Mutating an antibody Fv against ribosomal protein uL22

The target is large ribosomal subunit protein uL22 from Syntrophus aciditrophicus.

Target sequence: MEAKATAKYIRISPQKARLVVDLIRGKKVDDAREILNYSRKRSGQIVGKVLKSAFANAVQNPNIDEKILFVKEIFVDQGPSMKRWRARAQGRAASIKKRMSHITVILDEK

Starting heavy (HC) and light (LC) chains, each numbered sequentially: VH: EVQLVESGGGLIQPGGSLRLSCVVSGFTLSKHDMSWIRQAPGKGLEWVSVIHADGSTYYADSVKGRFTISRDSSQNTLYLQMNSLRAEDTAVYYCARSLFFFIAWGQGTLVTVSS VL: DIQMTQSPSPLSASVGDRVTITCQASQDITFNLNWYQQKPGKAPKLLIHDASDLQAGVPSRFSGSGSGTDFTFTISSLQPEDIATYYCQQEFIPGWTFGGGTKVEIK

The two are predicted to dock like this:
């Protein structure tokens, strides 16, 4: 029984998000949560929240076995980019590109 | 269809012992993390103990060494053995399902520890 | 142990009012905070998990926000059936401590 959650438009670059995501792929849910709780990175906090949303979806099914629930799939898709303008002396602006991510967690048994 | 039903509460003297039961239906007990949570009359909620699906157990400091959580998978029943009871153990005791957030609760059973 | 401090307690409001309850953790718990509703004589009911995620079947007038140490629970338009005590609960480390509760009353 698969359970899925996706968080869209997360203001973290896909590169940074993937570093955290790779730490928990294949882990049991409780082990993954422990890793993310102590990562101290904003990306770890956000991935942790997505993991817990997938877990909440999983346990709504009373037939799920929490003992064998694990991160079957987890991935980061690139979202849209945002352009920001920074004021400069002499009235000129320079653009800064900010990337977003979509983060998906899929849990399953075994 | 999921039901959790606690029983075994009652009046007991300090130093006494009592065993609470939680009979579950609509799910397999041993596949889920199960907790006992208590609420003293007119007071807030206090987590007491958990038995994880893998069988490991943990206890709140206030009950450690006095209470034992266990289960009988063949009877789909969760237990709380309470020894050396104190007045501060007086509460309604709930059983609840799942690890991080308690999504299913029983109706509770009252334990009164009084001379 | 992580201590959870709720305010206000109690809270009186009129039907239709926006109600706000706060919960403060003694240390950074990231998003690991849940909100429960308990009506008199009943078991608690999970409303919100992980700070802001509504449990299935919970009306949209309920919402939560916050991270770190400061969390807010909001009822956008108070209904008569919302008379209850509301509890926050941390899920960051074992011990799963609850706040002291906020009793919401109709004035």
């Amino acid at each position: 029984m698969e359970a899925k959650a996706t968080a869209k438009y997360i203001r973290i670059s896909p590169q940074k998000a993937r570093l955290v995501v790779d730490l928990i792929r294949g882990k049991k849910v409780d082990d993954a949560r422990e890793i993310l709780n102590y990562s101290r990175k904003r990306s770890g906090q956000i991935v942790g929240k997505v993991l817990k949303s997938a877990f909440a979806n999983a346990v709504q099914n009373p037939n799920i076995d929490e003992k064998i629930l694990f991160v079957k799939e987890i991935f980061v898709d690139q979202g849209p980019s945002m352009k920001r303008w920074r004021a400069r002396a002499q009235g000129r602006a320079a653009s800064i590109k900010k990337r977003m991510s979509h983060i998906t967690v899929i849990l399953d048994e075994k | 269809e999921v039901q959790l039903v606690e029983s075994g509460g009652g009046l007991i003297q300090p130093g006494g012992s009592l065993r609470l039961s939680c009979v579950v239906s609509g799910f397999t007990l041993s596949k889920h993390d199960m907790s006992w949570i208590r609420q003293a009359p007119g007071k807030g909620l206090e987590w007491v103990s958990v038995i994880h699906a893998d069988g490991s157990t943990y206890y709140a400091d206030s009950v450690k060494g006095r209470f034992t959580i266990s289960r009988d998978s063949s009877q789909n029943t969760l237990y709380l053995q309470m020894n050396s009871l104190r007045a501060e153990d007086t509460a309604v005791y709930y059983c609840a399902r799942s690890l991080f957030f308690f999504i299913a609760w029983g109706q509770g059973t009252l334990v009164t520890v009084s001379s | 142990d992580i201590q959870m401090t709720q305010s206000p307690s109690p809270l009186s409001a009129s039907v239709g009012d926006r109600v706000t309850i706060t919960c403060q953790a003694s240390q950074d718990i990231t998003f690991n905070l849940n909100w429960y509703q308990q009506k008199p004589g009943k078991a608690p009911k999970l409303l919100i998990h992980d700070a802001s995620d509504l449990q299935a079947g919970v009306p949209s007038r309920f919402s939560g926000s916050g991270s770190g140490t400061d969390f807010t629970f909001t009822i956008s338009s108070l209904q008569p059936e919302d008379i209850a005590t509301y509890y926050c609960q941390q899920e960051f480390i074992p011990g799963w401590t609850f706040g002291g509760g906020t009793k919401v009353e109709i004035k």

Binding has not been measured, so every structure and outcome here is a computed prediction.

1. With HC K31N, D33S and H52R plus LC I93G, predicted affinity increases. HC Asp33 sits near the like-charged target Glu66, whereas serine hydrogen-bonds to it, probably relieving repulsion. HC Asn31 adds a hydrogen bond to target Lys67, and HC Arg52 a salt bridge to target Asp30. The credit cannot be divided, and all four mutations carry forward into the reference, the best design so far.

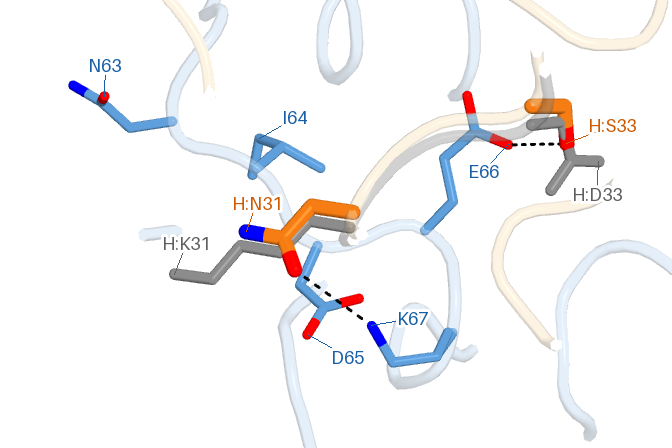
HC K31N and D33S beside target Glu66 and Lys67, with old side chains gray, new ones orange and target residues blue. In every panel, a dashed line is a polar contact in that particular model; the text follows the consensus of the predictions, so the two can differ.

2. HC N31D, S98G and L99S with LC T30I send computed binding sharply down. HC Asp31 forms a salt bridge with target Lys67 but puts negative charge beside target Asp65. HC Gly98 lacks the hydroxyl that bonded to target Glu66, and LC Ile30 loses contact with target Gln45. These costs may outweigh the new bridge.

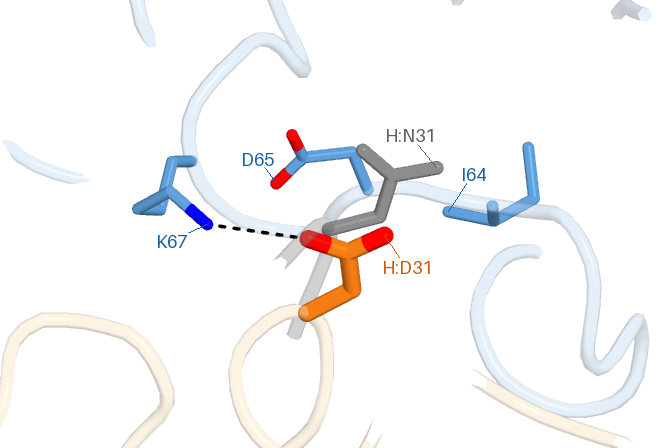
HC N31D near target Asp65 and Lys67.

3. Combining HC F27W and R52S with LC D50T is expected to reduce affinity. HC Trp27 rests on target Pro62 as phenylalanine did, but two salt bridges disappear: HC Arg52 to target Asp30, and LC Asp50 to target Lys52. Lost charge pairing is the likelier cause.

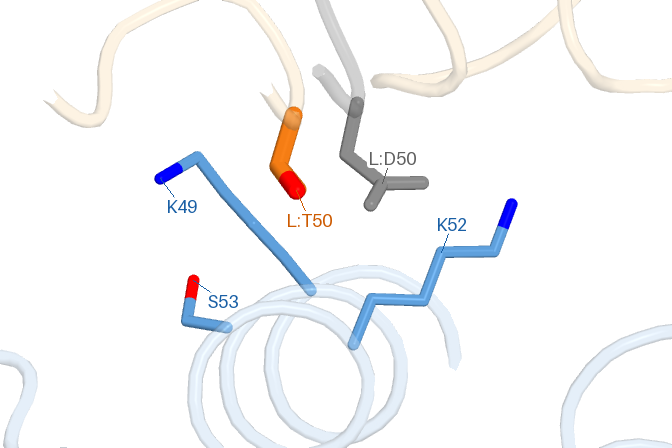
LC D50T with target Lys49, Lys52 and Ser53.

4. For HC L29V with LC T30N and E91A, computed binding goes up. LC Asn30 keeps threonine's contact with target Gln45 and adds hydrogen bonds to it and to the target Asn37 backbone, a role that suits an amide. LC Ala91 trades a salt bridge with target Lys52 for a backbone hydrogen bond to target Arg33. HC position 29 has no stable contact either way. This candidate becomes the reference.

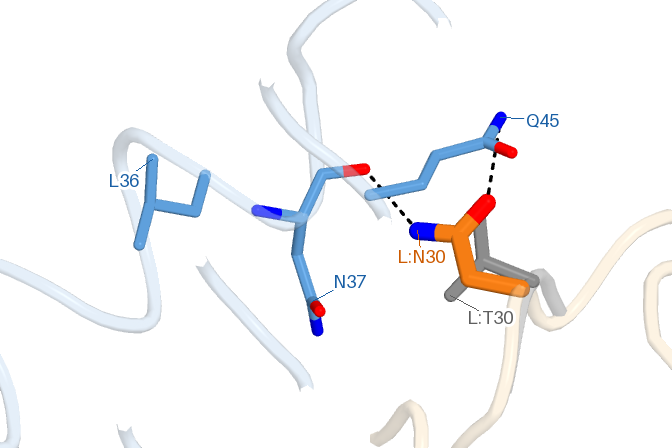
LC T30N beside target Asn37 and Gln45.

5. HC F27L and N31Y with LC F31M and S52P are predicted to be very damaging. The LC Phe31 ring spans target Arg42, Gln45, Ile46 and Lys49, while methionine reaches only the last. LC Pro52 loses serine's hydrogen bond to that lysine. HC Tyr31 lies along target Asn63 to Asp65 but gives up the bond to target Lys67.

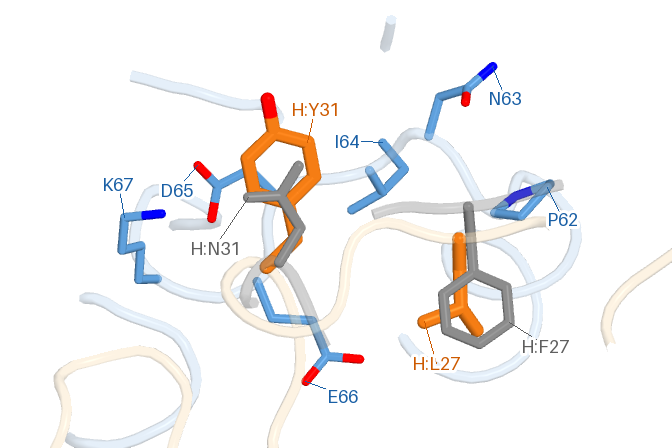
HC N31Y and F27L along target Pro62 to Lys67.

6. The predicted effect of HC S98Q, L99D and F101Y with LC Q55L is strongly negative. HC Tyr101 shifts from target Phe55 to Lys52, and LC Asp50 loses its salt bridge to that lysine. LC Leu55 touches target Gln60 without glutamine's hydrogen bond. New contacts from HC Gln98 to target Phe55 and Val59 apparently do not compensate.

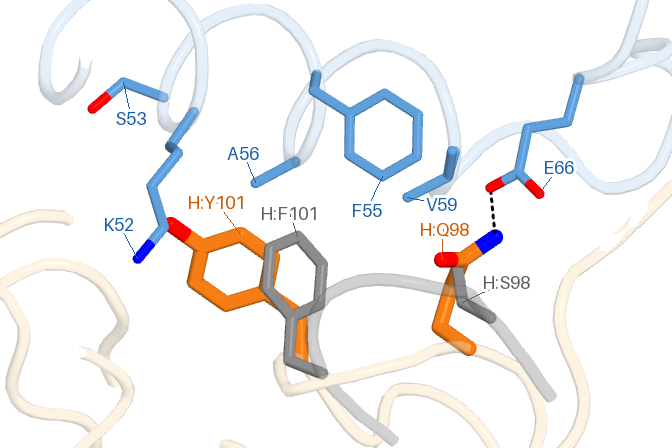
HC F101Y and S98Q among target Lys52, Phe55, Val59 and Glu66.

7. With HC S33K and LC F31S and G93Q, predicted affinity decreases steeply. The complex cannot be modelled reliably, so there are no new contacts to interpret. The mutations do remove the HC hydroxyl that bonds to target Glu66 and the LC ring covering target Arg42 to Lys49.

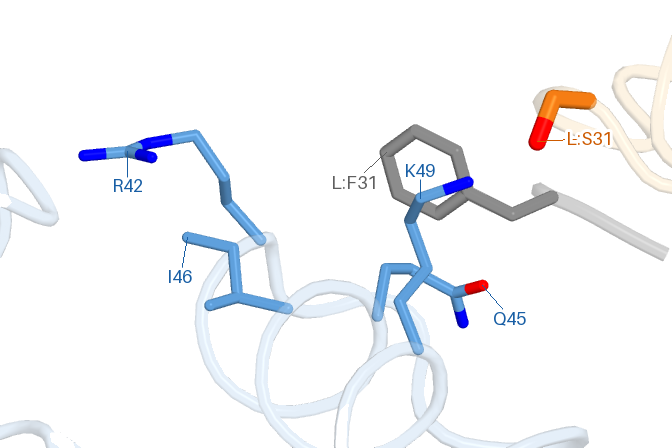
LC F31S with target Arg42, Gln45, Ile46 and Lys49.

8. HC H32F and F101I together with LC H49E and Q55L are expected to reduce affinity greatly. HC Phe32 touches more of the target but cannot make histidine's hydrogen bonds to the backbone of target Pro62 and Ile64. HC Ile101 no longer reaches target Phe55, LC Glu49 only grazes target Ala56, and LC Leu55 leaves target Gln60.

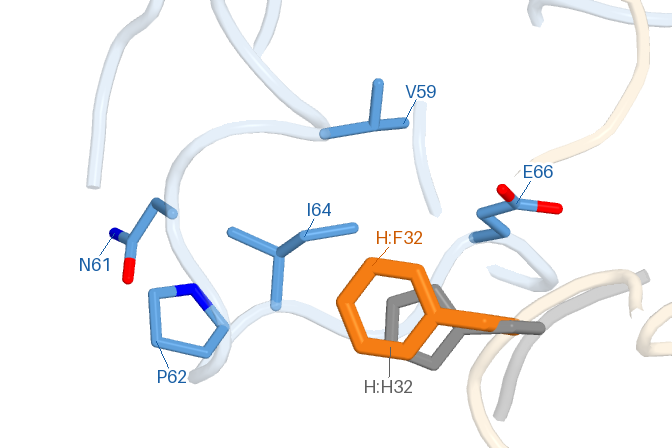
HC H32F near target Val59, Pro62, Ile64 and Glu66.

9. Under HC S30G and S98G plus LC F31L and H49M, computed binding goes down. HC Gly30 keeps its backbone bond to target Lys67, and LC Met49 adds contact with target Ser53. The likelier costs are HC Gly98 releasing target Glu66 and the smaller LC Leu31 missing target Arg42 and Ile46.

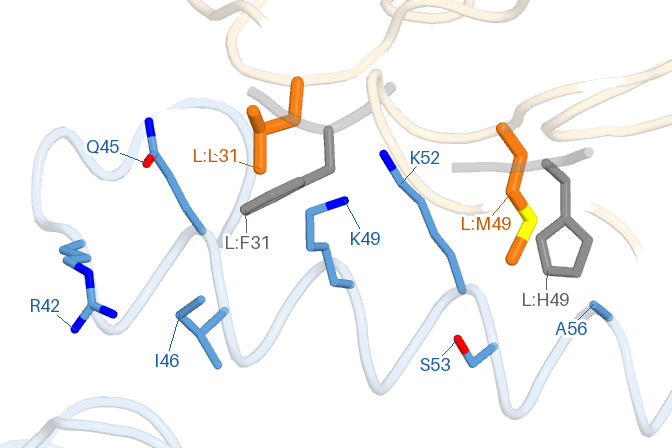
LC F31L and H49M beside target Arg42, Ile46, Ser53 and Ala56.

10. HC R97G with LC S52A and F92M has a negative predicted effect. Hydrogen bonds vanish from HC Arg97 to the target Val59 backbone and from LC Ser52 to target Lys49. LC Met92 retains its backbone bonds to target Arg33 and Asn37 but loses target Tyr38, which may prefer an aromatic partner.

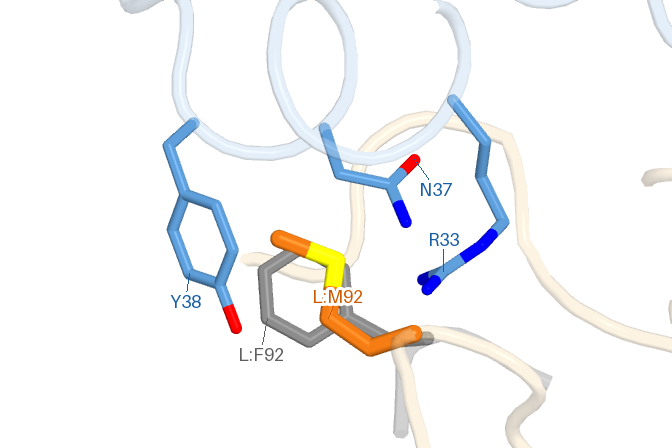
LC F92M with target Arg33, Asn37 and Tyr38.

11. For HC S30F, D54L and R97T with LC D50N, predicted affinity decreases greatly. No trustworthy binding arrangement emerges, leaving the cause uncertain. Neutral LC Asn50 cannot form the reference's salt bridge with target Lys52, and HC Thr97 may be too short to reach target Val59.

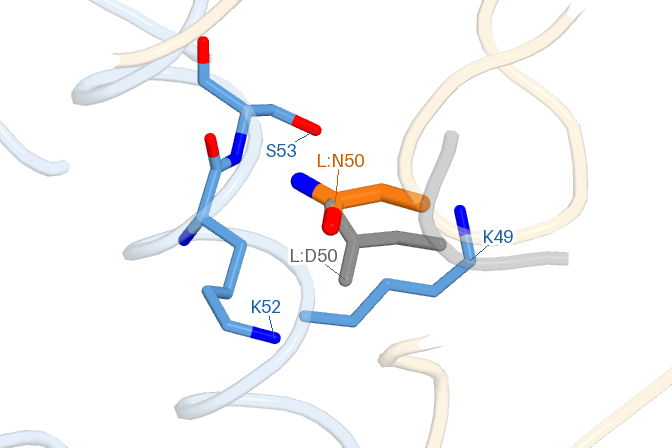
LC D50N, overlaid on the reference pose, near target Lys49 and Lys52.

12. HC L99F and F101D with LC Q55Y and A56L are predicted to be highly damaging. HC Phe99 settles against target Val29, Asp30, Arg33 and Phe55. However, HC Asp101 abandons target Phe55 and Ala56, a nonpolar patch probably ill suited to a charge, and LC Tyr55 loses the bond to target Gln60.

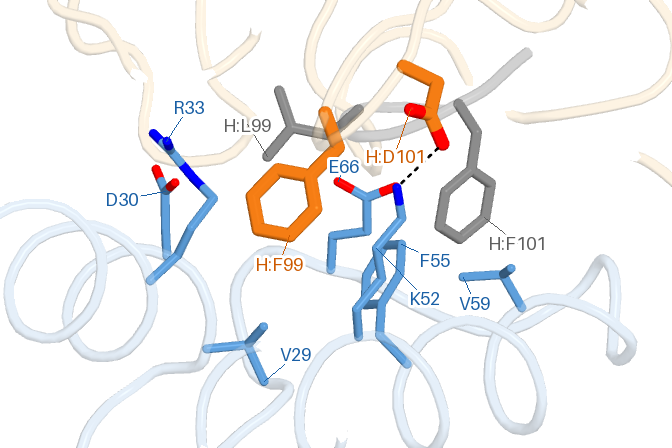
HC L99F and F101D among target Val29, Asp30, Arg33 and Phe55.

13. With HC N31R, R52H and A53R plus LC H49V, computed binding goes far down. The Fv's placement is too uncertain to read contacts from. Both new arginines replace neighbours of target Lys67, so repulsion is plausible, and the arginine that paired with target Asp30 is gone.

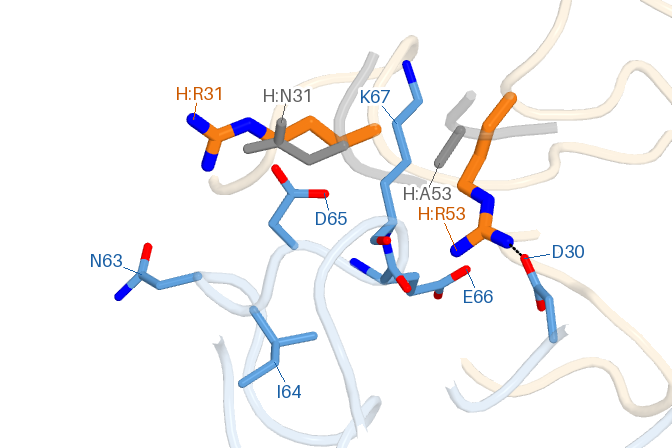
HC N31R and A53R near target Asp30, Glu66 and Lys67.

14. HC N31P, R52S and F100M with LC F92Y are expected to reduce affinity severely. Without a dependable structure, only the old contacts offer clues. HC Phe100 lies against target Val29, Arg33, Lys52 and Phe55, which methionine may cover less well. HC Pro31 could distort the backbone pairing with target Glu66.

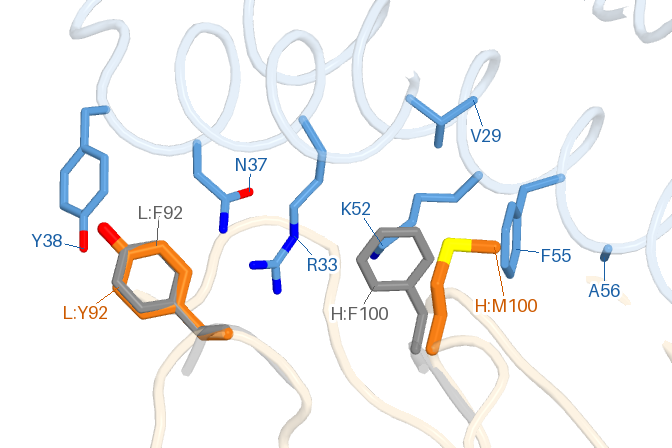
HC F100M and LC F92Y, overlaid on the reference pose, with target Arg33, Tyr38 and Phe55.

15. The predicted effect of HC H32K with LC N30S and F92G is strongly negative. HC Lys32 keeps the bond to the target Ile64 backbone but loses target Pro62. LC Ser30 touches target Gln45 without asparagine's hydrogen bonds, and LC Gly92 gives up target Arg33, Asn37 and Tyr38, perhaps because its loop loosens.

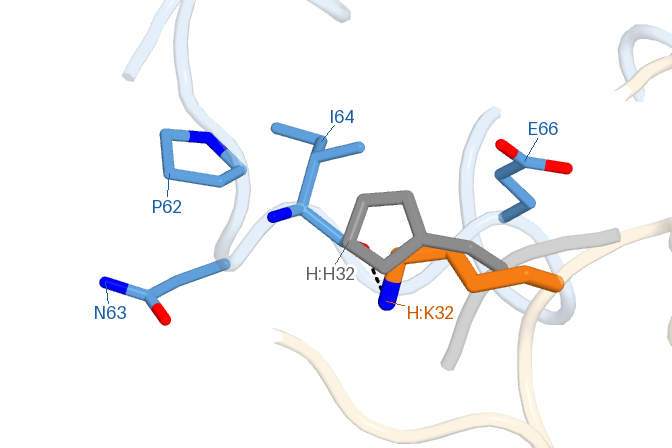
HC H32K beside target Pro62, Ile64 and Glu66.

16. After HC R97P, F100V and F101Y, predicted affinity decreases sharply. HC Pro97 loses the bond to target Val59, HC Val100 retains only target Lys52, and HC Tyr101 only target Ala56. Neither of the latter two touches target Phe55, suggesting weaker hydrophobic packing.

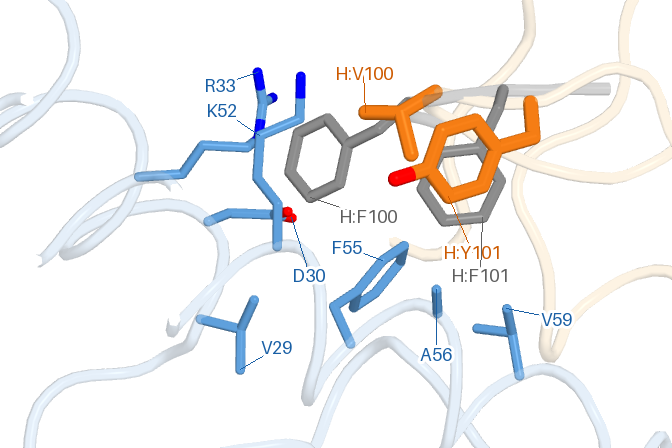
HC F100V and F101Y among target Val29, Lys52, Phe55 and Ala56.

17. With HC S30Q and S33H plus LC F31N, computed binding goes down. HC His33 gains a hydrogen bond to target Asp30 but loses serine's side-chain bond to target Glu66. LC Asn31 exchanges broad ring packing for a hydrogen bond to target Lys52, whose salt bridge with LC Asp50 disappears, apparently a poor trade.

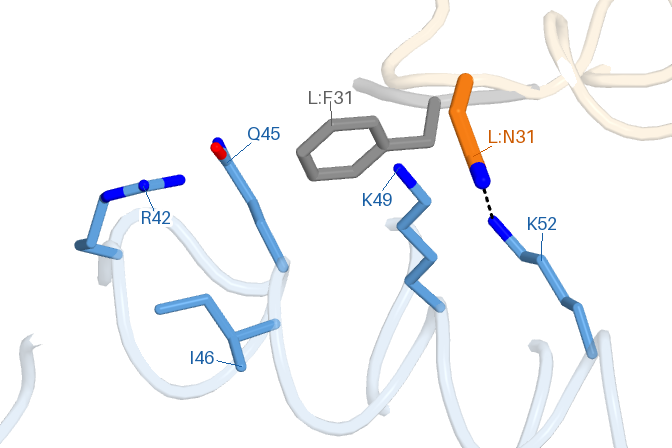
LC F31N with target Arg42, Ile46, Lys49 and Lys52.

The best design is candidate 4, with predicted affinity far above the start. It carries HC L29V, K31N, D33S and H52R, and LC T30N, E91A and I93G.

Final sequences: VH: EVQLVESGGGLIQPGGSLRLSCVVSGFTVSNHSMSWIRQAPGKGLEWVSVIRADGSTYYADSVKGRFTISRDSSQNTLYLQMNSLRAEDTAVYYCARSLFFFIAWGQGTLVTVSS VL: DIQMTQSPSPLSASVGDRVTITCQASQDINFNLNWYQQKPGKAPKLLIHDASDLQAGVPSRFSGSGSGTDFTFTISSLQPEDIATYYCQQAFGPGWTFGGGTKVEIK

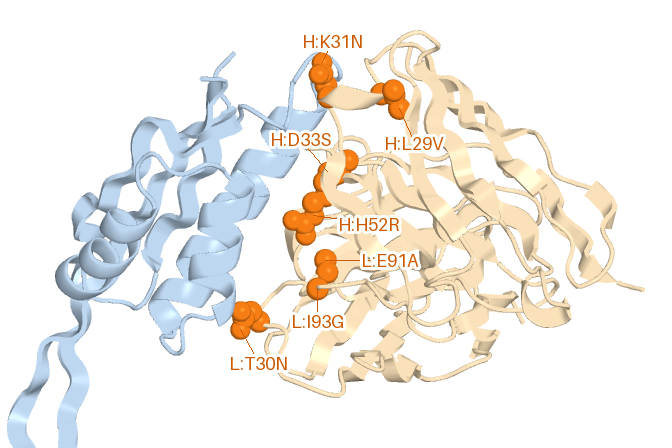
The whole final complex, with the target pale blue, the binder pale orange and side chains that differ from the start as orange spheres.

Since every candidate combines mutations, the preferences at single positions are inferred. The predictions favor phenylalanines at HC 100 and 101 around target Phe55, at LC 31 along the target helix from Arg42 to Lys49, and at LC 92 against target Tyr38.

Along the target's Pro62 to Lys67 loop, they favor hydrogen bonding from HC Asn31, His32, Ser33 and Ser98. Elsewhere, HC Arg97 and LC Asn30, Ser52 and Gln55 supply bonds to target Val59, Gln45, Lys49 and Gln60, respectively. The favored charge pairs are HC Arg52 with target Asp30 and LC Asp50 with target Lys52, while the LC Glu91 bridge appears dispensable.

The predictions argue against acids beside target Asp65 or Glu66, smaller or more polar replacements for those four phenylalanines, and giving up hydrogen bonds merely to touch more surface.